The target was a putative bacterial aminoglycoside nucleotidyltransferase.

Target sequence: MITEKDAIDLIMLAEELEINVFIDGGWGVDALLGEQTREHQDIDLFVEERQAVRFIHALHQQGFKERTETYSTPQHIVFTDADGRTVDLHLFTYTSERKIVFEGAIYPADTFNGEGCIGRKKVSCIPPQVQVAFHTGYVFDENDIKDVLALCYHFHIPIPEEYKPYAK

Starting binder sequence: GILALAEDLGRLTREKQEQVVRGEITEAEFAAVFREVLEASRQAGEEAERRKGQLSEEELRQVEQFQIMMALVRRAGIKFLKVLRRQR

The predicted pose of the binder on its target:
């Protein structure tokens, strides 16, 4: 589990080192909403590759270690500590046109321009429309449904067709 | 074309996810196919980048759409693998 305090501590760790982090996943959704809506088992953090060694070193100093998963890559590194806290670290680069490159895919320059908060901590994250678009998948769980509907209601985003059966 | 490739790779990924759910293949077998899907996507993107001076504006827009489609396939596959891990 990654608590609100855990998330804030990780963000402050990066901030103290002047490392830019951008929050994705379930904590990214709750940051956009301005409140924690559910428990989160992990936190997804995007960091530019040029800052990765410094951030990984800081994670090691906090007791996190790499854990190999079937979906691990050189640009998607899973870290866990002795308490089972999990950080999914995603490494990206920029093109000369300031588009975002992650695992061979190219994203628009504004993919990380979301603003939110965790507790009183202001954070950068993936914006609401992009989060909703990124919830297209082959297997939905209850957390996906909760996250997508909350974003759509809060930000007045049209509910994607595959989620409409679950809308009120 | 490159959009047809994205559609084929997405369909293959979805079909393999369903095979895992039905017990026809293992998580490891899905992960191996998924890595091949992502490698095929990467190779197609690199080829398009190498040839971008030779591509029309329409072809360049198709490459951009391809990248977006493959980003969604990637996220869906990783989310699926995380769900399987939580169930073990």
């Amino acid at each position: 589990m990654i608590t609100e305090k855990d998330a804030i501590d990780l963000i402050m760790l990066a901030e103290e080192l002047e490392i830019n982090v951008f929050i994705d996943g379930g904590w990214g959704v709750d940051a956009l909403l301005g409140e924690q809506t559910r428990e989160h088992q992990d936190i997804d953090l995007f960091v530019e590759e040029r800052q990765a060694v410094r951030f990984i070193h800081a994670l090691h100093q906090q007791g996190f270690k790499e854990r190999t998963e079937t979906y691990s890559t050189p640009q998607h590194i899973v870290f866990t500590d002795a308490d089972g806290r999990t950080v999914d670290l995603h490494l990206f680069t920029y093109t000369s046109e300031r588009k975002i490159v992650f695992e061979g895919a190219i994203y628009p320059a504004d993919t990380f321009n979301g603003e939110g908060c965790i507790g009183r901590k202001k954070v950068s994250c993936i914006p609401p429309q992009v989060q909703v678009a990124f919830h297209t998948g082959y297997v939905f769980d209850e957390n996906d449904i909760k996250d997508v509907l909350a974003l759509c209601y809060h930000f007045h985003i049209p509910i994607p067709e595959e989620y409409k059966p679950y809308a009120k | 074309g490159i959009l047809a490739l994205a559609e084929d790779l997405g369909r293959l990924t979805r079909e393999k996810q369903e095979q895992v759910v039905r017990g026809e293949i293992t998580e490891a077998e899905f992960a191996a196919v998924f890595r091949e899907v992502l490698e095929a996507s990467r190779q197609a993107g690199e080829e398009a980048e190498r040839r971008k001076g030779q591509l029309s504006e329409e072809e360049l827009r198709q490459v951009e759409q391809f990248q977006i489609m493959m980003a969604l396939v990637r996220r869906a596959g990783i989310k699926f693998l995380k769900v399987l891990r939580r169930q073990r």

The structures and binding outcomes described here are all predictions, with no experimental measurements behind them.

The first step put leucine in place of Ala71, on the binder's third helix. Next to the starting design, this variant was predicted to bind about equally well. Alanine had rested against the target's Tyr107, and leucine kept that contact while reaching Phe134 as well. Elsewhere, binder Lys52 formed a salt bridge with target Glu97. There seemed to be room for a larger hydrophobic group beside these rings but little reward for it, so Ala71 stayed.

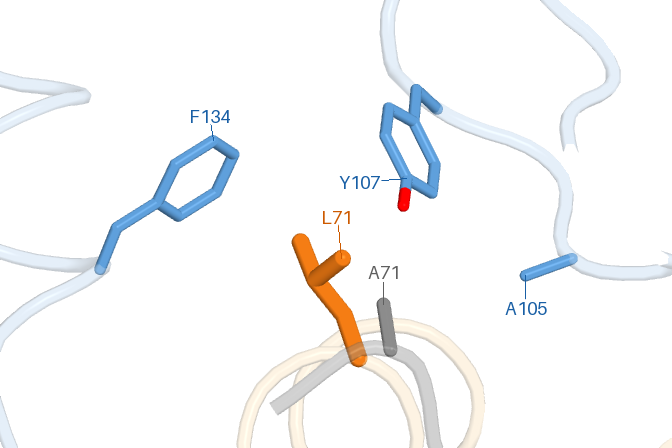
Leucine in place of binder Ala71, with the old side chain in gray, the new one in orange, and target Ala105, Tyr107 and Phe134 in blue. Dashes in these pictures mark polar contacts in a single prediction; the text follows the consensus of the predictions, so the two can differ.

With methionine swapped in for Gly10, on the first helix, the binder ended up with much the same predicted affinity. Glycine had made no consistent contact, whereas methionine reached the target's Tyr138. The bridge from binder Lys52 appeared again, and binder Arg74 hydrogen-bonded to target His76. These additions brought no clear advantage, and the mutation was set aside.

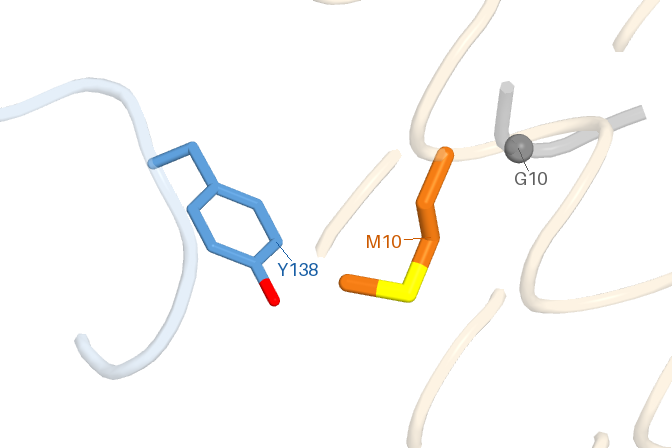
Methionine in place of binder Gly10, shown with target Tyr138.

For leucine in place of Gln17 together with histidine in place of Lys82, predicted binding was far lower. Gln17, on the first helix, had no settled contact, but Lys82, on the third, had formed salt bridges with the target's Asp42, Asp44 and Asp88 and lain against Tyr71. The variant could not be placed reliably on the target, so its contacts were unknown. A shorter, mostly neutral histidine would plausibly suit that acidic cluster poorly, although the two mutations were not separated. Both were dropped.

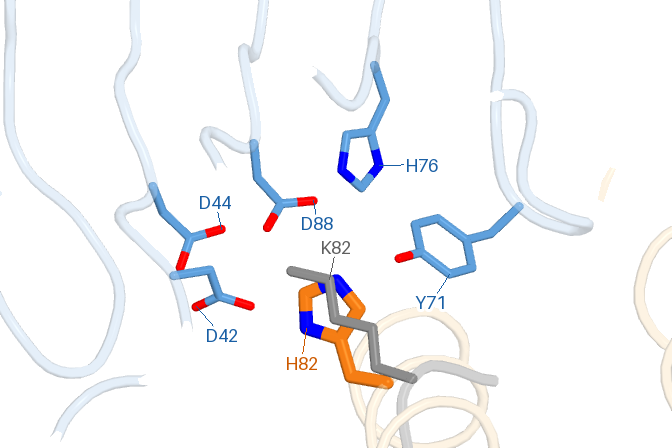
Histidine in place of binder Lys82, with target Asp42, Asp44, Tyr71, His76 and Asp88.

The next step combined tyrosine in place of Gly10 with leucine in place of Ile78. Compared with the start, still the best design so far, this variant was predicted to bind worse. The tyrosine touched the target's Gly137, and binder Arg35 gained a hydrogen bond to the backbone of target Thr70. On the third helix, leucine sat against target Tyr71 and His76 just as isoleucine had. The contacts did not explain the loss, and neither mutation was kept.

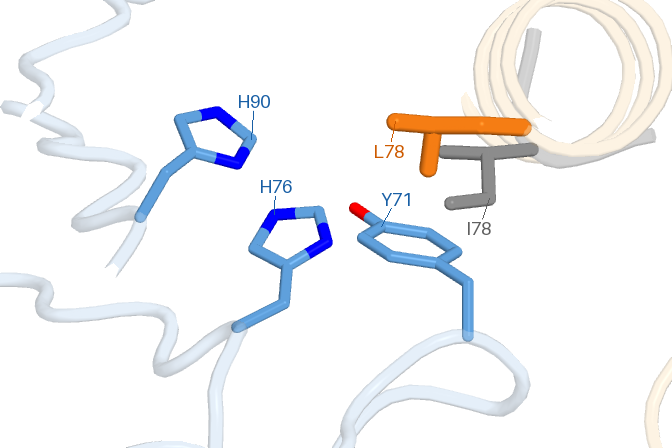
Leucine in place of binder Ile78, with target Tyr71, His76 and His90.

Alanine in place of Gly10 left the binder's modelled affinity about where it had been. Neither residue engaged the target consistently. Alanine generally favors a helix more than glycine does, but no benefit showed here, and glycine remained.

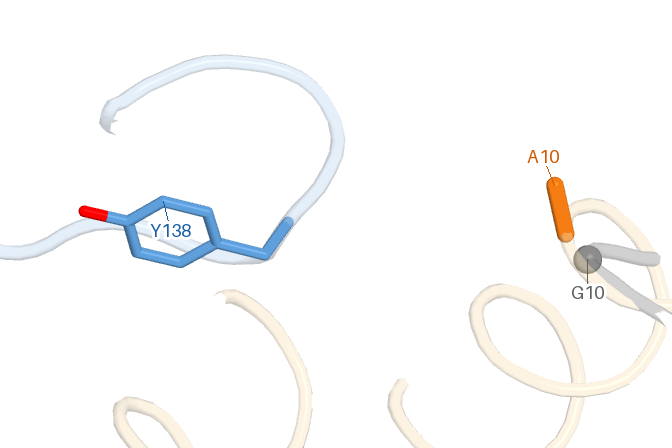
Alanine in place of binder Gly10, shown with target Tyr138.

For phenylalanine in place of Arg75 and alanine in place of Arg86, both on the third helix, computed binding was lower. Phenylalanine preserved the contact with the target's Phe134 but gave up the salt bridge to Asp24, while alanine lost the contact with target Gln41. Binder Gln67 newly met target Ile106 and hydrogen-bonded to its backbone. Removing two positive charges near an acidic surface may have been costly, but the blame could not be assigned to either mutation, and the pair was discarded.

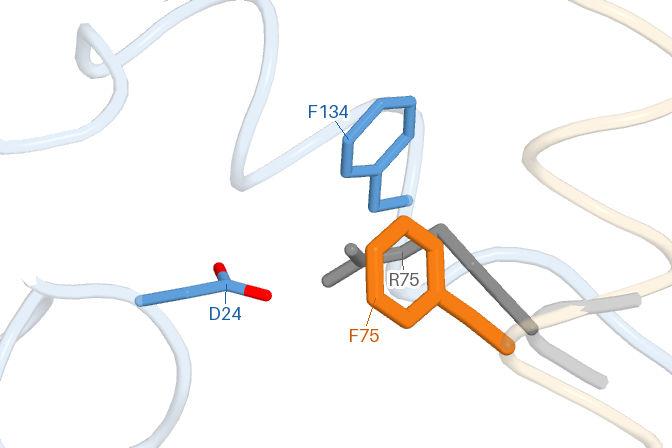
Phenylalanine in place of binder Arg75, with target Asp24 and Phe134.

Tyrosine in place of Gly10 was then tried alone, and next to the starting design it was predicted to bind about equally well. This time the ring found no lasting partner, and it was not retained. The result suggested that the earlier loss with Tyr10 and Leu78 came from the leucine, or from the combination. Isoleucine's branching close to the backbone may fit position 78 better.

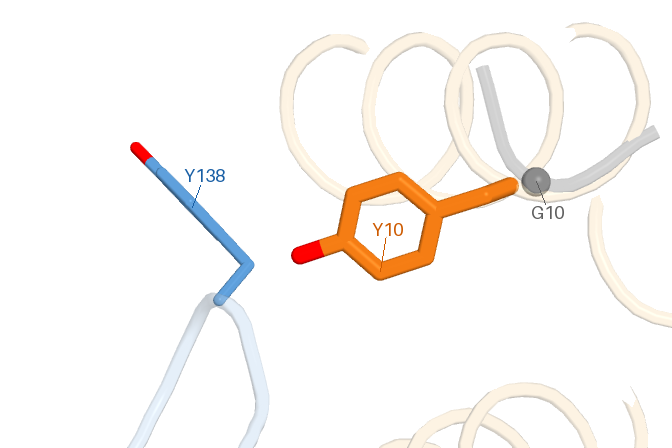
Tyrosine in place of binder Gly10, shown with target Tyr138.

With phenylalanine in place of Gln17, the binder again came out level with the start in predicted binding. Neither side chain held on to the target, while binder Lys82 lost its bridge to target Asp44 and binder Arg86 left target Gln41. The mutation was not kept, but tolerance of a hydrophobic residue here made His82 the likelier cause of the large loss seen alongside Leu17.

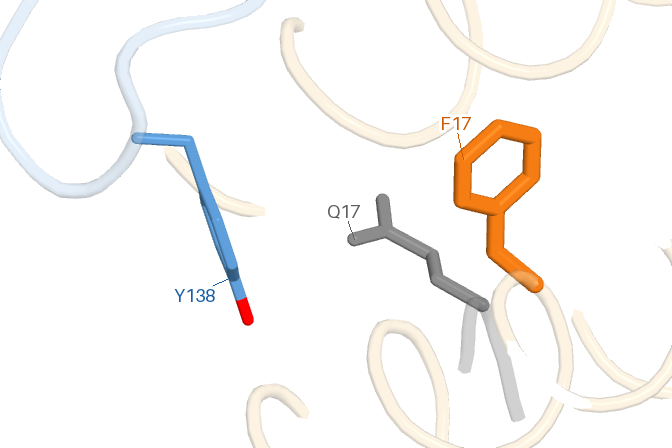
Phenylalanine in place of binder Gln17, shown with target Tyr138.

For glutamine in place of Arg75, predicted binding was higher, and this became the best design so far. Glutamine stayed against the target's Phe134 without the salt bridge to Asp24. Binder Lys79 also lost its bridge to target Asp144, and binder Arg86 its contact with Gln41. In exchange, more of the binder engaged: its Gln17 hydrogen-bonded to the backbone of target Val139, its Val21 met the same valine, and its Glu27 reached target Thr70. The smaller, neutral residue perhaps let the helices settle differently. Evidently the bridge from position 75 was dispensable, so its loss alone was unlikely to explain the earlier result with Phe75 and Ala86.

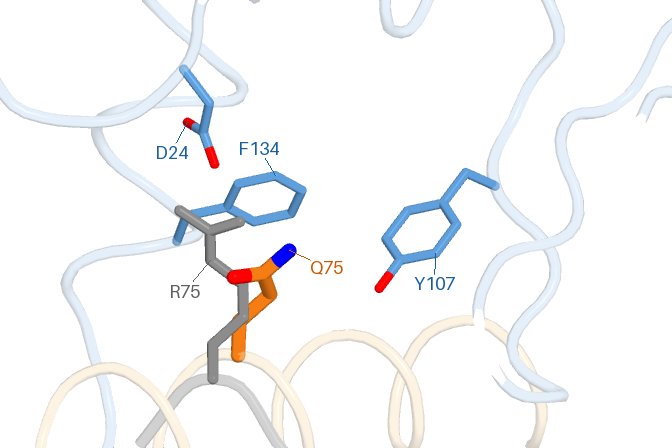
Glutamine in place of binder Arg75, with target Asp24, Tyr107 and Phe134.

On that background came phenylalanine in place of Leu81, on the third helix. Next to the best design so far, the variant was predicted to bind far better, and it was carried forward. Both residues lay against the target's Tyr71, but an aromatic ring probably offered the tyrosine a broader, better-matched surface. Binder Arg14 gained contact with target Val139, and binder Gln67 hydrogen-bonded to target Lys99. The gain came even though binder Lys82 left Tyr71, binder Arg85 lost its bridge to target Glu69, and binder Glu27 drew near that same negative charge.

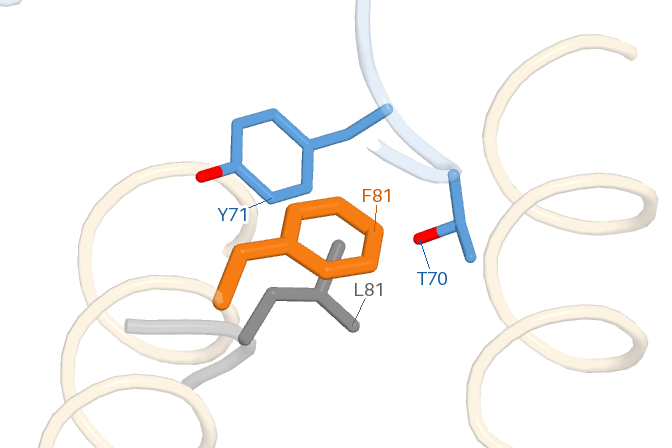
Phenylalanine in place of binder Leu81, with target Thr70 and Tyr71.

With methionine in place of Arg14, on the first helix, the binder was expected to bind much like the best design so far, which now carried Gln75 and Phe81. Arginine had lain along the target's Tyr138 and Val139 and paired with Glu162. Methionine instead covered Gly137 and Tyr138, and binder Gln67 lost its bond to target Lys99. The charge at position 14 seemed unnecessary, but with nothing gained, arginine stayed.

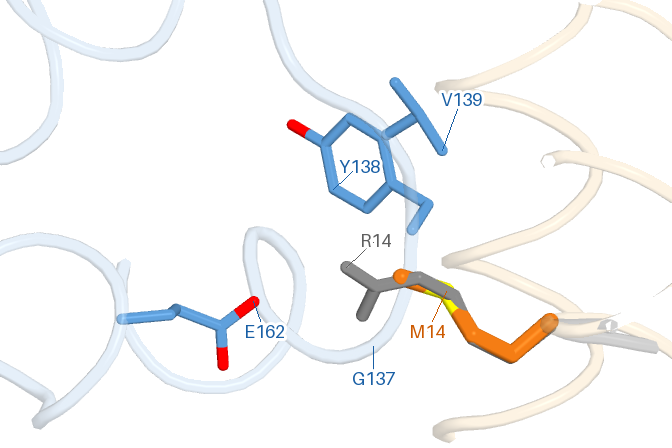
Methionine in place of binder Arg14, with target Gly137, Tyr138, Val139 and Glu162.

For tyrosine in place of Lys79, on the third helix, predicted binding held steady. The lysine by now lay among the target's Phe134, His135 and Tyr138. Tyrosine kept those neighbors and added hydrogen bonds to target Asp24 and Gln131. Nearby, binder Gln75 also bonded to Asp24, while binder Ala76 lost touch with target Gly137. New hydrogen bonds may only have repaid the cost of taking polar groups out of water, and the mutation was left behind.

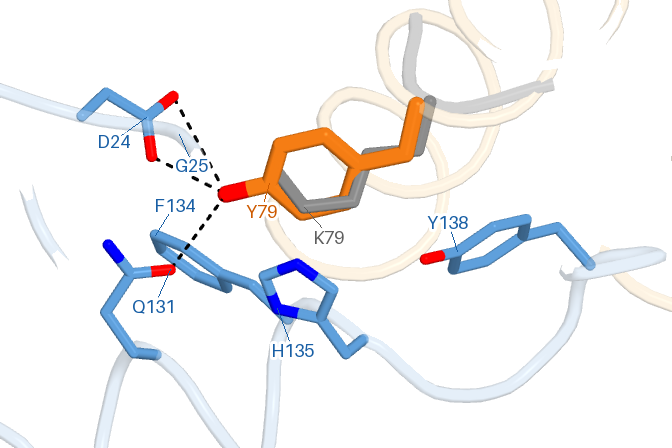
Tyrosine in place of binder Lys79, with target Asp24, Gln131, Phe134, His135 and Tyr138.

Arginine in place of Lys79 gave a variant predicted to bind about as well as the best design so far. It kept the same aromatic neighbors, adding a salt bridge to target Asp24 and a hydrogen bond to Gln131. Lysine, tyrosine and arginine all offer an extended surface to those rings, which may have mattered more than the group at the tip. Lysine was retained.

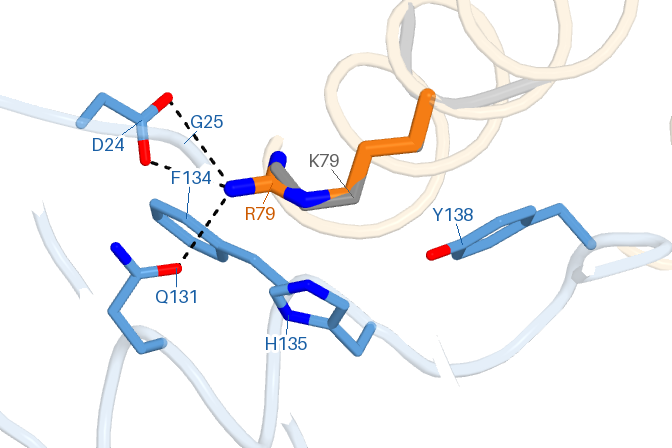
Arginine in place of binder Lys79, with target Asp24, Gln131, Phe134, His135 and Tyr138.

Putting glycine in place of Ala71 left the binder with essentially unchanged computed affinity. The methyl group's contact with target Tyr107 gave way to a hydrogen bond from the binder's backbone to that residue, and binder Gln67 lost its bond to target Lys99. With both glycine and leucine tolerated, size seemed to matter little here over that range. Alanine stayed.

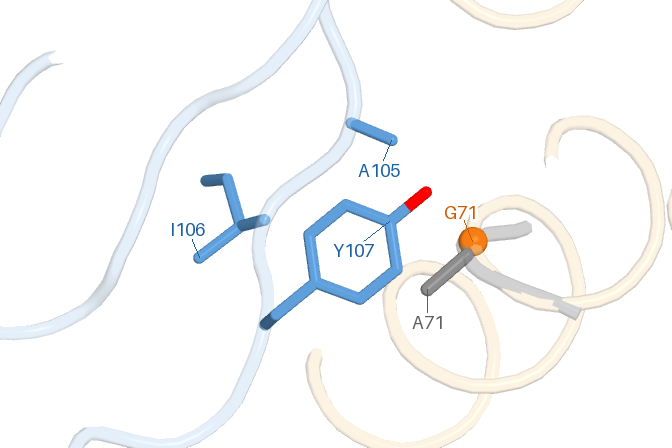
Glycine in place of binder Ala71, with target Ala105, Ile106 and Tyr107.

For serine in place of Gln17 together with asparagine in place of Gly45, predicted binding was higher, and both were carried forward. Serine did what glutamine had by then been doing, touching the target's Tyr138 and hydrogen-bonding to the backbone of Val139. On the second helix, where Gly45 had no regular partner, asparagine bonded to the backbone of target Gly104 and leaned on Ile106. Binder Ser41 also bonded to the Gly104 backbone, binder Glu18 met Val139, and binder Arg14 shifted from Tyr138 and Val139 to target Gly137. Small polar side chains suit an exposed loop backbone, which makes the second helix's new hold an attractive explanation, but neither mutation was tested alone.

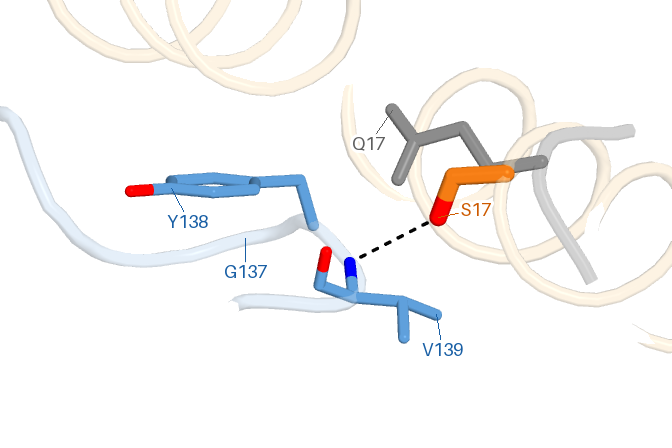
Serine in place of binder Gln17, with target Gly137, Tyr138 and Val139.

The following step put lysine in place of Leu72, on the third helix. Against the new best design so far, it was predicted to bind about equally well. Leucine had touched the target's Ala133 and Phe134. Lysine kept only Phe134, which binder Ala71 now also reached. The lysine's hydrocarbon stem presumably stood in for part of the leucine, and the mutation was not adopted.

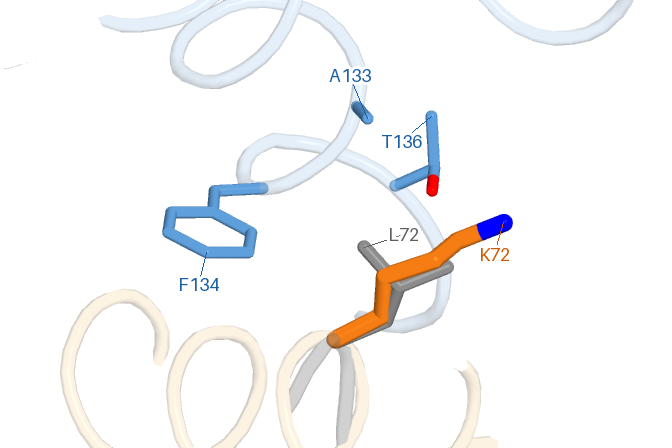
Lysine in place of binder Leu72, with target Ala133, Phe134 and Thr136.

With lysine in place of Arg85, near the end of the third helix, the binder ended up at about the same predicted strength. Arginine had bridged to the target's Asp42 and Asp88 and hydrogen-bonded to Tyr71. Lysine kept only the Asp42 bridge, and both sat close to the positive charge of target Arg67. Meanwhile, binder Arg74 bonded to target His76 and binder Ile78 met target His90. Either cation appeared adequate, and arginine remained.

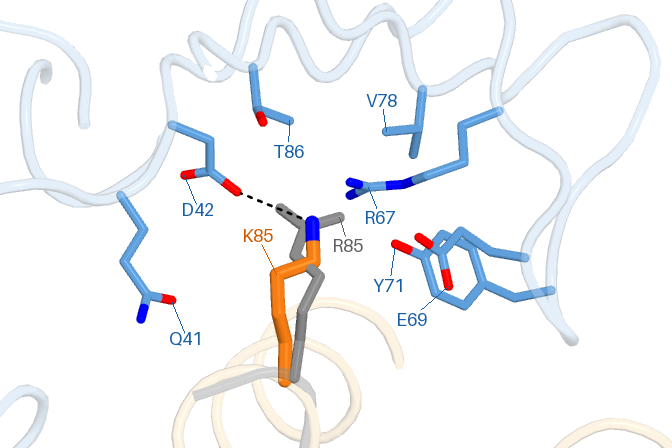
Lysine in place of binder Arg85, with target Asp42, Arg67, Glu69 and Tyr71.

For tyrosine in place of Ala31, on the second helix, modelled binding was steady. Alanine had touched the target's Thr70, and tyrosine extended that contact to Tyr71. Binder Glu27 was no longer close to target Glu69, but binder Arg35 and Asn45 lost their hydrogen bonds to the target's backbone at Thr70 and Gly104. Gains and losses may have cancelled, and alanine was kept.

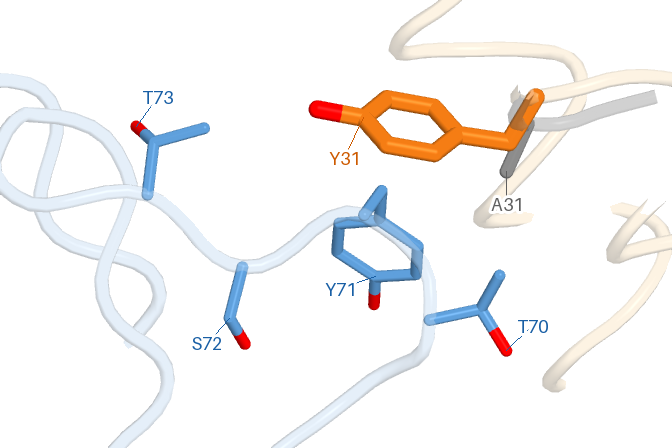
Tyrosine in place of binder Ala31, with target Thr70, Tyr71, Ser72 and Thr73.

The best design overall carried Ser17, Asn45, Gln75 and Phe81. It was predicted to bind far better than the start, with a confidently modelled interface.

Final binder sequence: GILALAEDLGRLTREKSEQVVRGEITEAEFAAVFREVLEASRQANEEAERRKGQLSEEELRQVEQFQIMMALVRQAGIKFFKVLRRQR

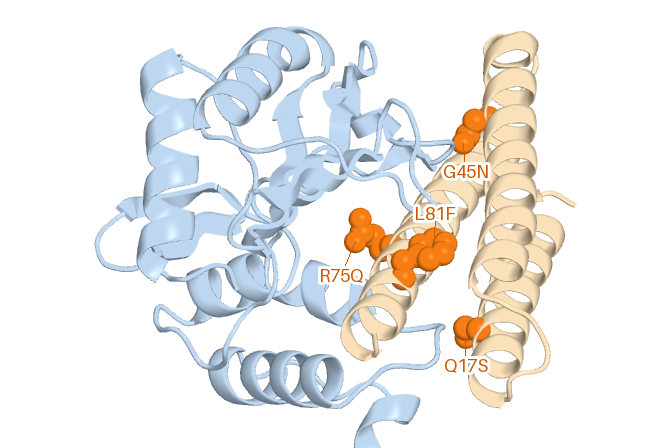
The whole final complex, with the target in pale blue, the binder in pale orange, and the side chains that differ from the start as orange spheres.

Taken together, the predictions favored a binder whose third helix carried most of the interface. The clearest preferences were an aromatic ring at position 81, against the target's Tyr71, and neutral glutamine over arginine at 75, beside target Tyr107 and Phe134. Positive side chains at binder positions 82 and 85 suited the target's Asp42, Asp44 and Asp88, with lysine at 82 and either lysine or arginine at 85. Isoleucine looked the safer choice at 78, while 79 accepted lysine, arginine or tyrosine. On the flanking helices, the predictions favored Ser17 and Asn45 as a pair, hydrogen-bonding to the target's loop backbone at Val139 and Gly104.

The changes to avoid, each seen only alongside another mutation, were histidine at 82, leucine at 78, and phenylalanine at 75 combined with alanine at 86. The substitutions tried singly at binder positions 10, 14, 31, 71 and 72 made little predicted difference, even when they added contacts.